# Side-chain replacements in a nanobody designed against a Pectobacterium Imm53 protein

The target is an Imm53 family immunity protein from Pectobacterium, or possibly one domain of it.

Target sequence: MNNEILLYLQSWYLSKCNGEWEHHHGIDISTIDNPGWKVVLTGENGRRSIEMNNDLDESDWVVIKANDGEFKAYGDPEKLNFIFEKLKEWLD

The site consists mainly of strand residues (T31, I32, K38, N53, D55, L56, D57, W61, V63, K65, K72 and Y74), together with loop residues D33, N34, P35 and E58. The binder is a nanobody that meets it through CDR1, CDR3 and its N-terminus.

Starting binder: QVQLVESGGGLVQAGGSLRLACIASGRLAGRLGMAWFRQAPGKEREFVAAIDWTGSITYYGESVKGRFTISRDNAKNTVYLQMNRLKPEDTAVYFCAASLDRPDQLLYREVYIFWGQGTQVTVSS

In silico complex, binder last:
Amino acid sequence: MNNEILLYLQSWYLSKCNGEWEHHHGIDISTIDNPGWKVVLTGENGRRSIEMNNDLDESDWVVIKANDGEFKAYGDPEKLNFIFEKLKEWLD
Amino acid sequence: QVQLVESGGGLVQAGGSLRLACIASGRLAGRLGMAWFRQAPGKEREFVAAIDWTGSITYYGESVKGRFTISRDNAKNTVYLQMNRLKPEDTAVYFCAASLDRPDQLLYREVYIFWGQGTQVTVSS
Repeated sequence: MNNEILLYLQSWYLSKCNGEWEHHHGIDISTIDNPGWKVVLTGENGRRSIEMNNDLDESDWVVIKANDGEFKAYGDPEKLNFIFEKLKEWLD
Repeated sequence: QVQLVESGGGLVQAGGSLRLACIASGRLAGRLGMAWFRQAPGKEREFVAAIDWTGSITYYGESVKGRFTISRDNAKNTVYLQMNRLKPEDTAVYFCAASLDRPDQLLYREVYIFWGQGTQVTVSS
């Protein structure tokens, strides 16, 4: 079983925790009623921007808006892994 | 691509009415929670009103409650703001905004990821 992205995010989170940062920041993963996924990560700095706005149809779409400190993504029900791959790229 | 285009702004006397429209385009247009924000010179953007994608859940800012009505026509992907009993304090650029978040999040500015260019409303005394 390959859990590469999950282990990456776990290690990232551990590396950020310092007794203060985790009271204000982290990652939230939730479903939305469009339907789809929402993924938000806060508490970074100095990251490159990502702007992605692909809406091929109502069942094949993803929106990513990431800046130097925040990654925010929305996608259709089949986009969770794709969003996590983009999140990993943004964190690399 | 989601695009939002506002119209209906203008100059009106205090006590008058205006109706703003925001037309959403793109493949996601029918699935958007929509809001109006306004910004007066030297001030931050202020939440005015929001409506969920079904049209059944609405929110209003305290300063406009009872005077403004948000509605939508999903056949046209258009959201309206009916503004009655206008006051000079309502003078601002009014922005249409859109969100993919759940309806209970539509009060919060940070959930709006698509924005229009704005339309000027000026209320003279």

Residues are numbered sequentially along each chain, not by an antibody scheme. Every structure and outcome described here is computed, not measured. Each candidate makes one replacement in the binder and is compared with the template, the best design up to that point.

## Candidate 1: F114I

F114, in CDR3, packs against target V63. With isoleucine here the design ranks better, and it becomes the template. I114 only grazes V63, but binder I113 shifts its packing from target K65 to V63, and the backbones of binder V2 and L28 gain hydrogen bonds to target N53 and D55, respectively. The smaller side chain may let the surrounding residues settle more closely.

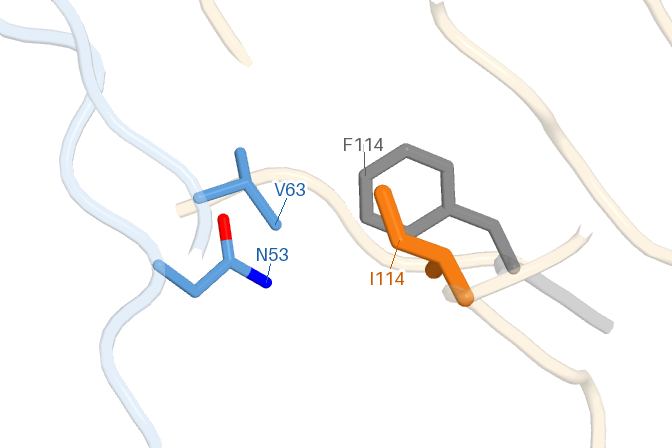
F114I near target N53 and V63, with the old side chain gray, the new one orange and target residues blue. In every panel, a dashed line is a polar contact in that particular model; the text goes by what most predictions agree on, which may be fewer bonds.

## Candidate 2: I113V

I113, in CDR3, lies against target V63, K72 and Y74. Shortening it to valine is predicted to be harmless but brings no gain, so the template stays. V113 trades V63 for K65, and binder R102 loses its hydrogen bond to the target T31 side chain. Valine probably preserves enough nonpolar contact with the tyrosine ring and lysine stems.

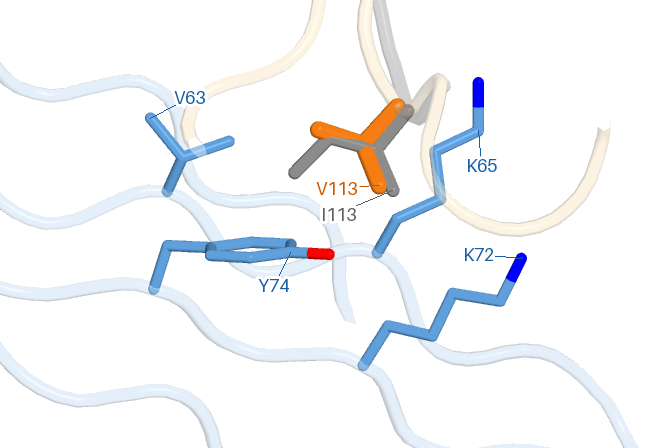
I113V with target V63, K65, K72 and Y74.

## Candidate 3: E110S

E110, in CDR3, hydrogen-bonds through its backbone to target K72. The serine version ranks about the same and is not carried forward. S110 makes the same backbone bond, suggesting that the glutamate side chain contributes little.

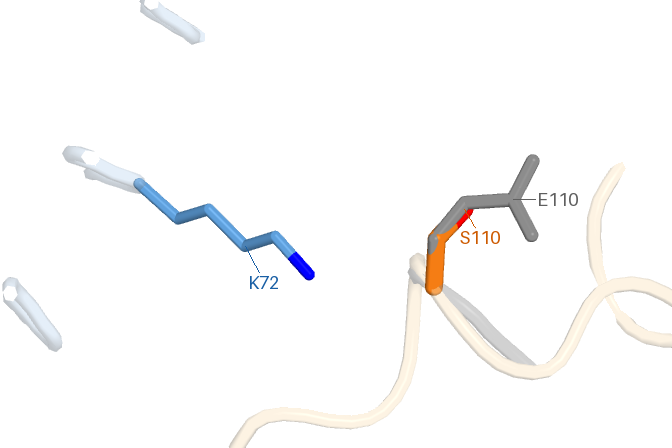
E110S beside target K72.

## Candidate 4: I113D

Aspartate puts a negative charge where I113 packs against target V63, K72 and Y74. This is predicted to diminish binding sharply. D113 forms a salt bridge with K72 but leaves V63 and Y74, while binder Q1, V2 and R27 also lose contacts. The ion pair apparently cannot make up for the missing nonpolar packing.

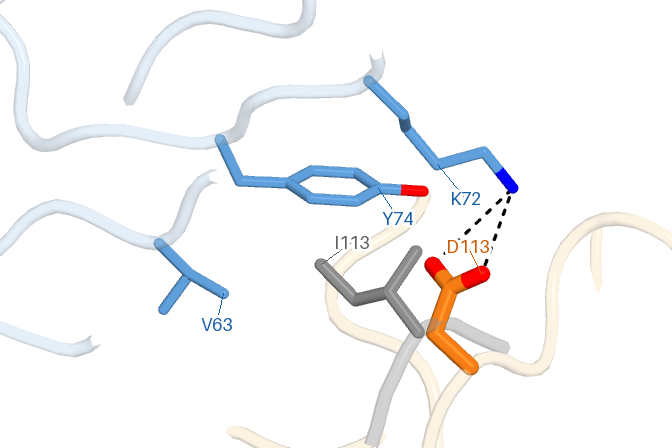
I113D with target V63, K72 and Y74.

## Candidate 5: D101W

D101, in CDR3, packs against target K38 and Y74, forming a salt bridge with the lysine and a hydrogen bond with the tyrosine. With tryptophan in its place, the candidate ranks far worse. No reliable pose emerges, so its contacts cannot be described. Loss of the charge and added bulk are both plausible causes.

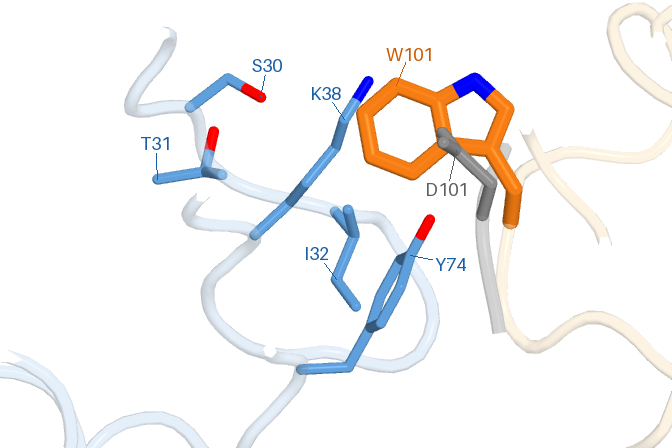
D101W with nearby target residues, including I32, K38 and Y74.

## Candidate 6: D104S

D104, in CDR3, has no persistent contact with the target. Serine is predicted to be harmless, and the template is unchanged. S104 likewise finds no steady partner. Binder R102 again loses its bond to the target T31 side chain, at no evident cost.

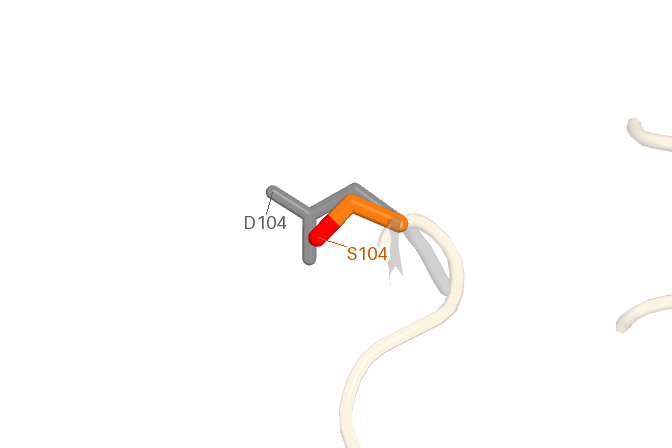
D104S, with no target residue close enough to draw.

## Candidate 7: R102G

R102, in CDR3, hydrogen-bonds to the backbone and side chain of target T31 and packs along I32 and D33. Replacing it with glycine is predicted to be harmful. G102 merely brushes D33. The likely cost is the lost bonding and packing, perhaps compounded by a more flexible loop.

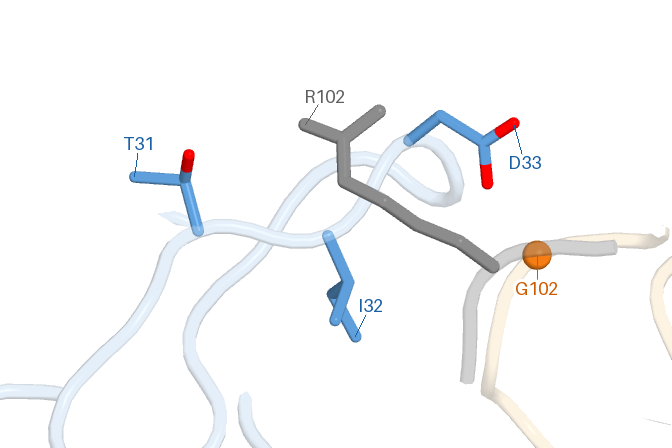
R102G with target T31, I32 and D33.

## Candidate 8: D101E

Glutamate lengthens D101, the partner of target K38 and Y74, by one methylene while keeping its charge. The candidate ranks worse. E101 retains the salt bridge, hydrogen bond and packing, so the contacts do not explain the decline. The longer chain may reach the same partners less comfortably.

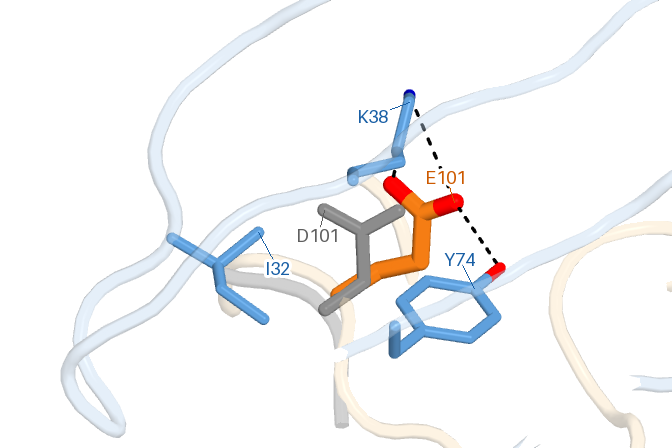
D101E with target I32, K38 and Y74.

## Candidate 9: L28S

L28, in CDR1, packs against target D55 and W61 and hydrogen-bonds to D55 through its backbone. Serine here is predicted to diminish binding greatly. The backbone bond survives, but the packing disappears. Binder Q1 and R27 lose hydrogen bonds to target D55 and L56, respectively, although binder V2 gains contact with D55. Leucine against the tryptophan ring probably anchors this region.

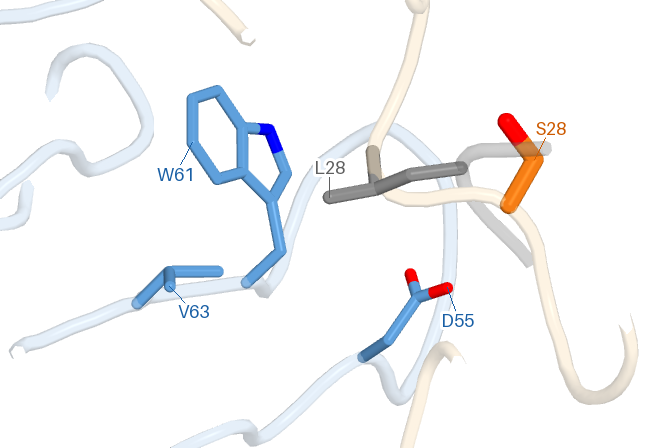
L28S with target D55, W61 and V63.

## Candidate 10: R102S

Serine offers a short polar side chain where R102 reaches along target T31, I32 and D33. The design ranks worse than the template. S102 hydrogen-bonds to the D33 backbone but loses the T31 bonds and the packing. It seems too short to stand in for arginine.

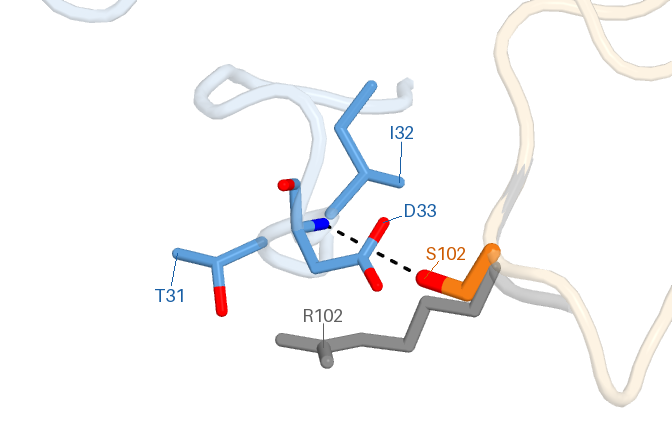
R102S with target T31, I32 and D33.

## Candidate 11: I113E

I113, which contacts target V63, K72 and Y74, now becomes glutamate. The replacement is predicted to be very harmful. E113 packs against K65, K72 and Y74, forms a salt bridge with K72 and bonds to K65 through its backbone. However, it leaves V63, and binder R31 stops packing against target N34. Since valine also leaves V63 without penalty, the likelier problem is the cost of partly burying a carboxylate.

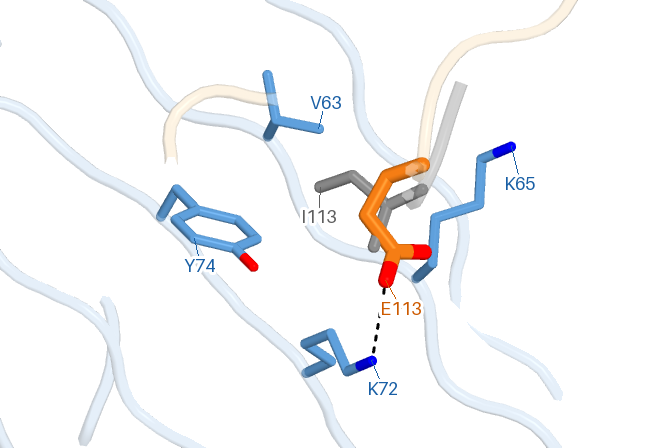
I113E with target V63, K65, K72 and Y74.

## Candidate 12: R102V

Valine brings a branched nonpolar group to the place where R102 meets target T31, I32 and D33. It is predicted to diminish binding. V102 retains only the I32 packing, though binder I113 gains contact with target K65. Together with the glycine and serine results, this suggests that the position benefits from both reach and hydrogen bonding.

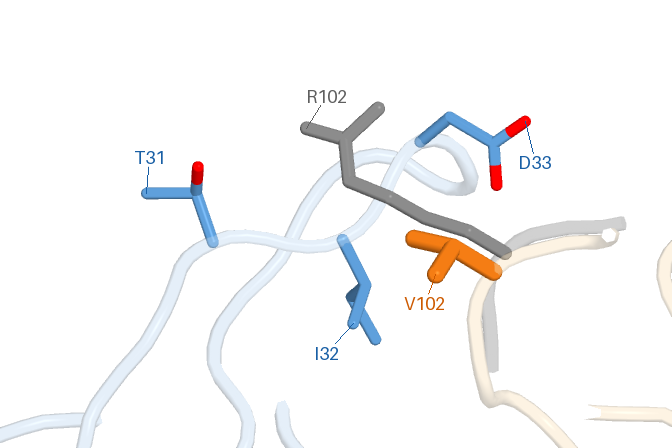
R102V with target T31, I32 and D33.

## Candidate 13: G26N

G26, in CDR1, makes only glancing contact with target D55. The asparagine version ranks far worse. N26 packs against D55 and hydrogen-bonds to it, but binder R27 and L28 lose their backbone bonds to that residue, and R27 its packing too. The new side chain may displace its neighbors, or the loop may need a conformation that favors glycine.

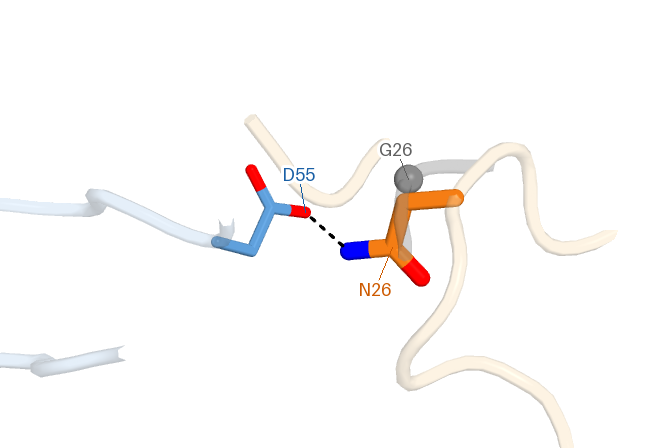
G26N beside target D55.

## Candidate 14: I113L

Leucine moves the branch point of I113, the residue facing target V63, K72 and Y74. This replacement is predicted to boost binding, and the template now carries both F114I and I113L. L113 keeps those partners and adds K65, while binder R102 gives up its bond to the target T31 side chain. Branching farther from the backbone probably lets leucine cover the patch more fully.

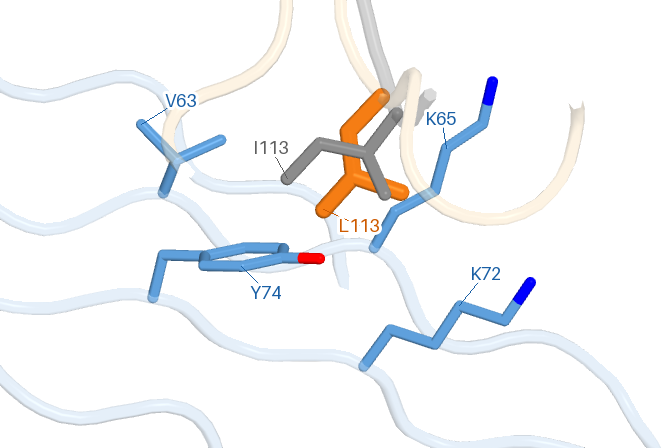
I113L with target V63, K65, K72 and Y74.

## Candidate 15: L113S

L113, spanning target V63, K65, K72 and Y74, is replaced with serine. The candidate ranks far worse. S113 barely reaches V63 and K65, and binder R102 and I114 lose their packing against target D33 and V63, respectively. Serine is uncharged, so the result suggests that nonpolar bulk matters in its own right.

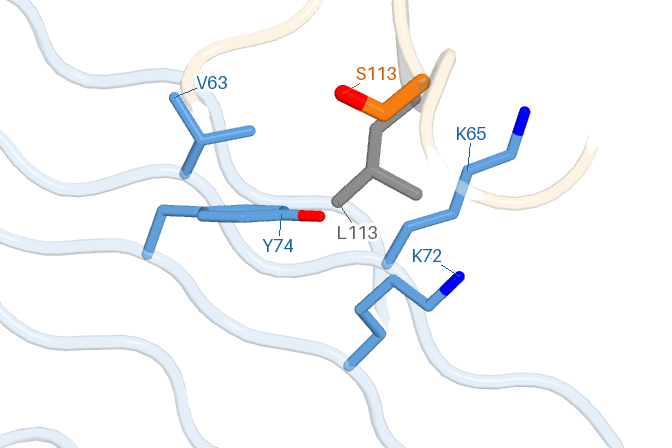
L113S with target V63, K65, K72 and Y74.

## Candidate 16: D101E

D101 still pairs with target K38 and Y74, and glutamate now replaces it in the template containing L113. This is predicted to be very harmful. E101 again keeps the same interactions, while binder R31 loses a hydrogen bond to the target E58 backbone. The local contacts offer no explanation, but aspartate is preferred in both templates.

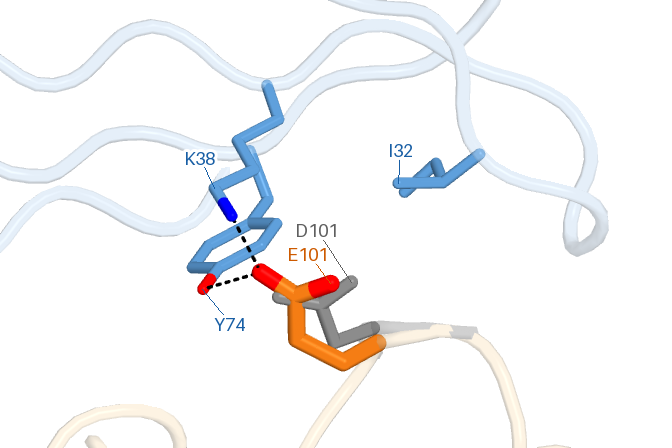
D101E with target I32, K38 and Y74.

## Candidate 17: R27N

R27, in CDR1, packs against target D55 and D57 and bonds to D55 through its backbone. With asparagine the design ranks about the same, so arginine stays. N27 preserves those contacts and adds hydrogen bonds to the target D55 and L56 backbones, and binder V2 gains packing against D55. The positive charge appears dispensable, despite the acidic surroundings.

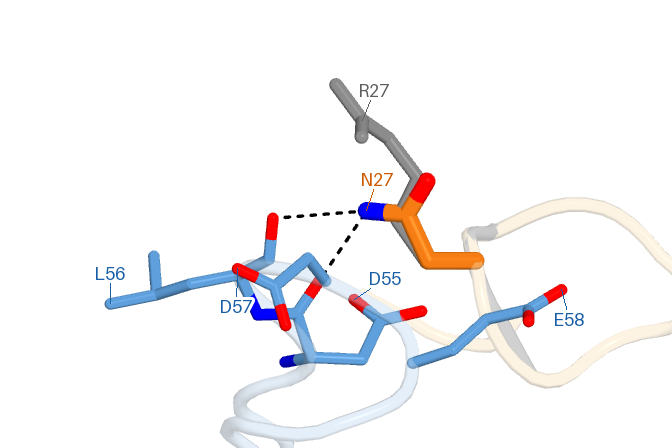
R27N with target D55, L56, D57 and E58.

## The best design and what the target favors

The best design is candidate 14, which combines F114I and I113L. It ranks far better than the starting nanobody, and its interface is predicted with confidence.

Final binder: QVQLVESGGGLVQAGGSLRLACIASGRLAGRLGMAWFRQAPGKEREFVAAIDWTGSITYYGESVKGRFTISRDNAKNTVYLQMNRLKPEDTAVYFCAASLDRPDQLLYREVYLIWGQGTQVTVSS

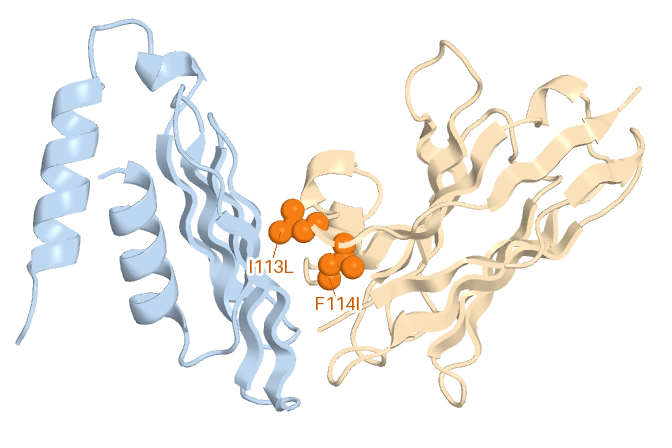
The final complex, with the target pale blue, the binder pale orange and side chains that differ from the start shown as orange spheres.

In CDR3, the predictions favor a nonpolar side chain at binder position 113, with leucine the best of those tried, against target V63, K65, K72 and Y74. Isoleucine is preferred to phenylalanine at 114. Position 101 favors aspartate for target K38 and Y74, and position 102 favors arginine along target T31 to D33.

In CDR1, the predictions favor leucine at 28 against target W61, and glycine at 26, which appears to preserve the neighboring backbone bonds to target D55. Binder L100 (against target W61, V63 and Y74), R31 (against target N34 and E58) and the N-terminus (against target N53 and D55) also form part of the interface, but their preferences are untested. Binder positions 27, 104 and 110 each tolerate the smaller polar residue tried.

The predictions disfavor acids at 113, even when they pair with target K72, as well as serine at 28 or 113, larger residues at 101 and short ones at 102. A new hydrogen bond or salt bridge is no assurance of better predicted binding when it displaces packing or backbone bonds already in place.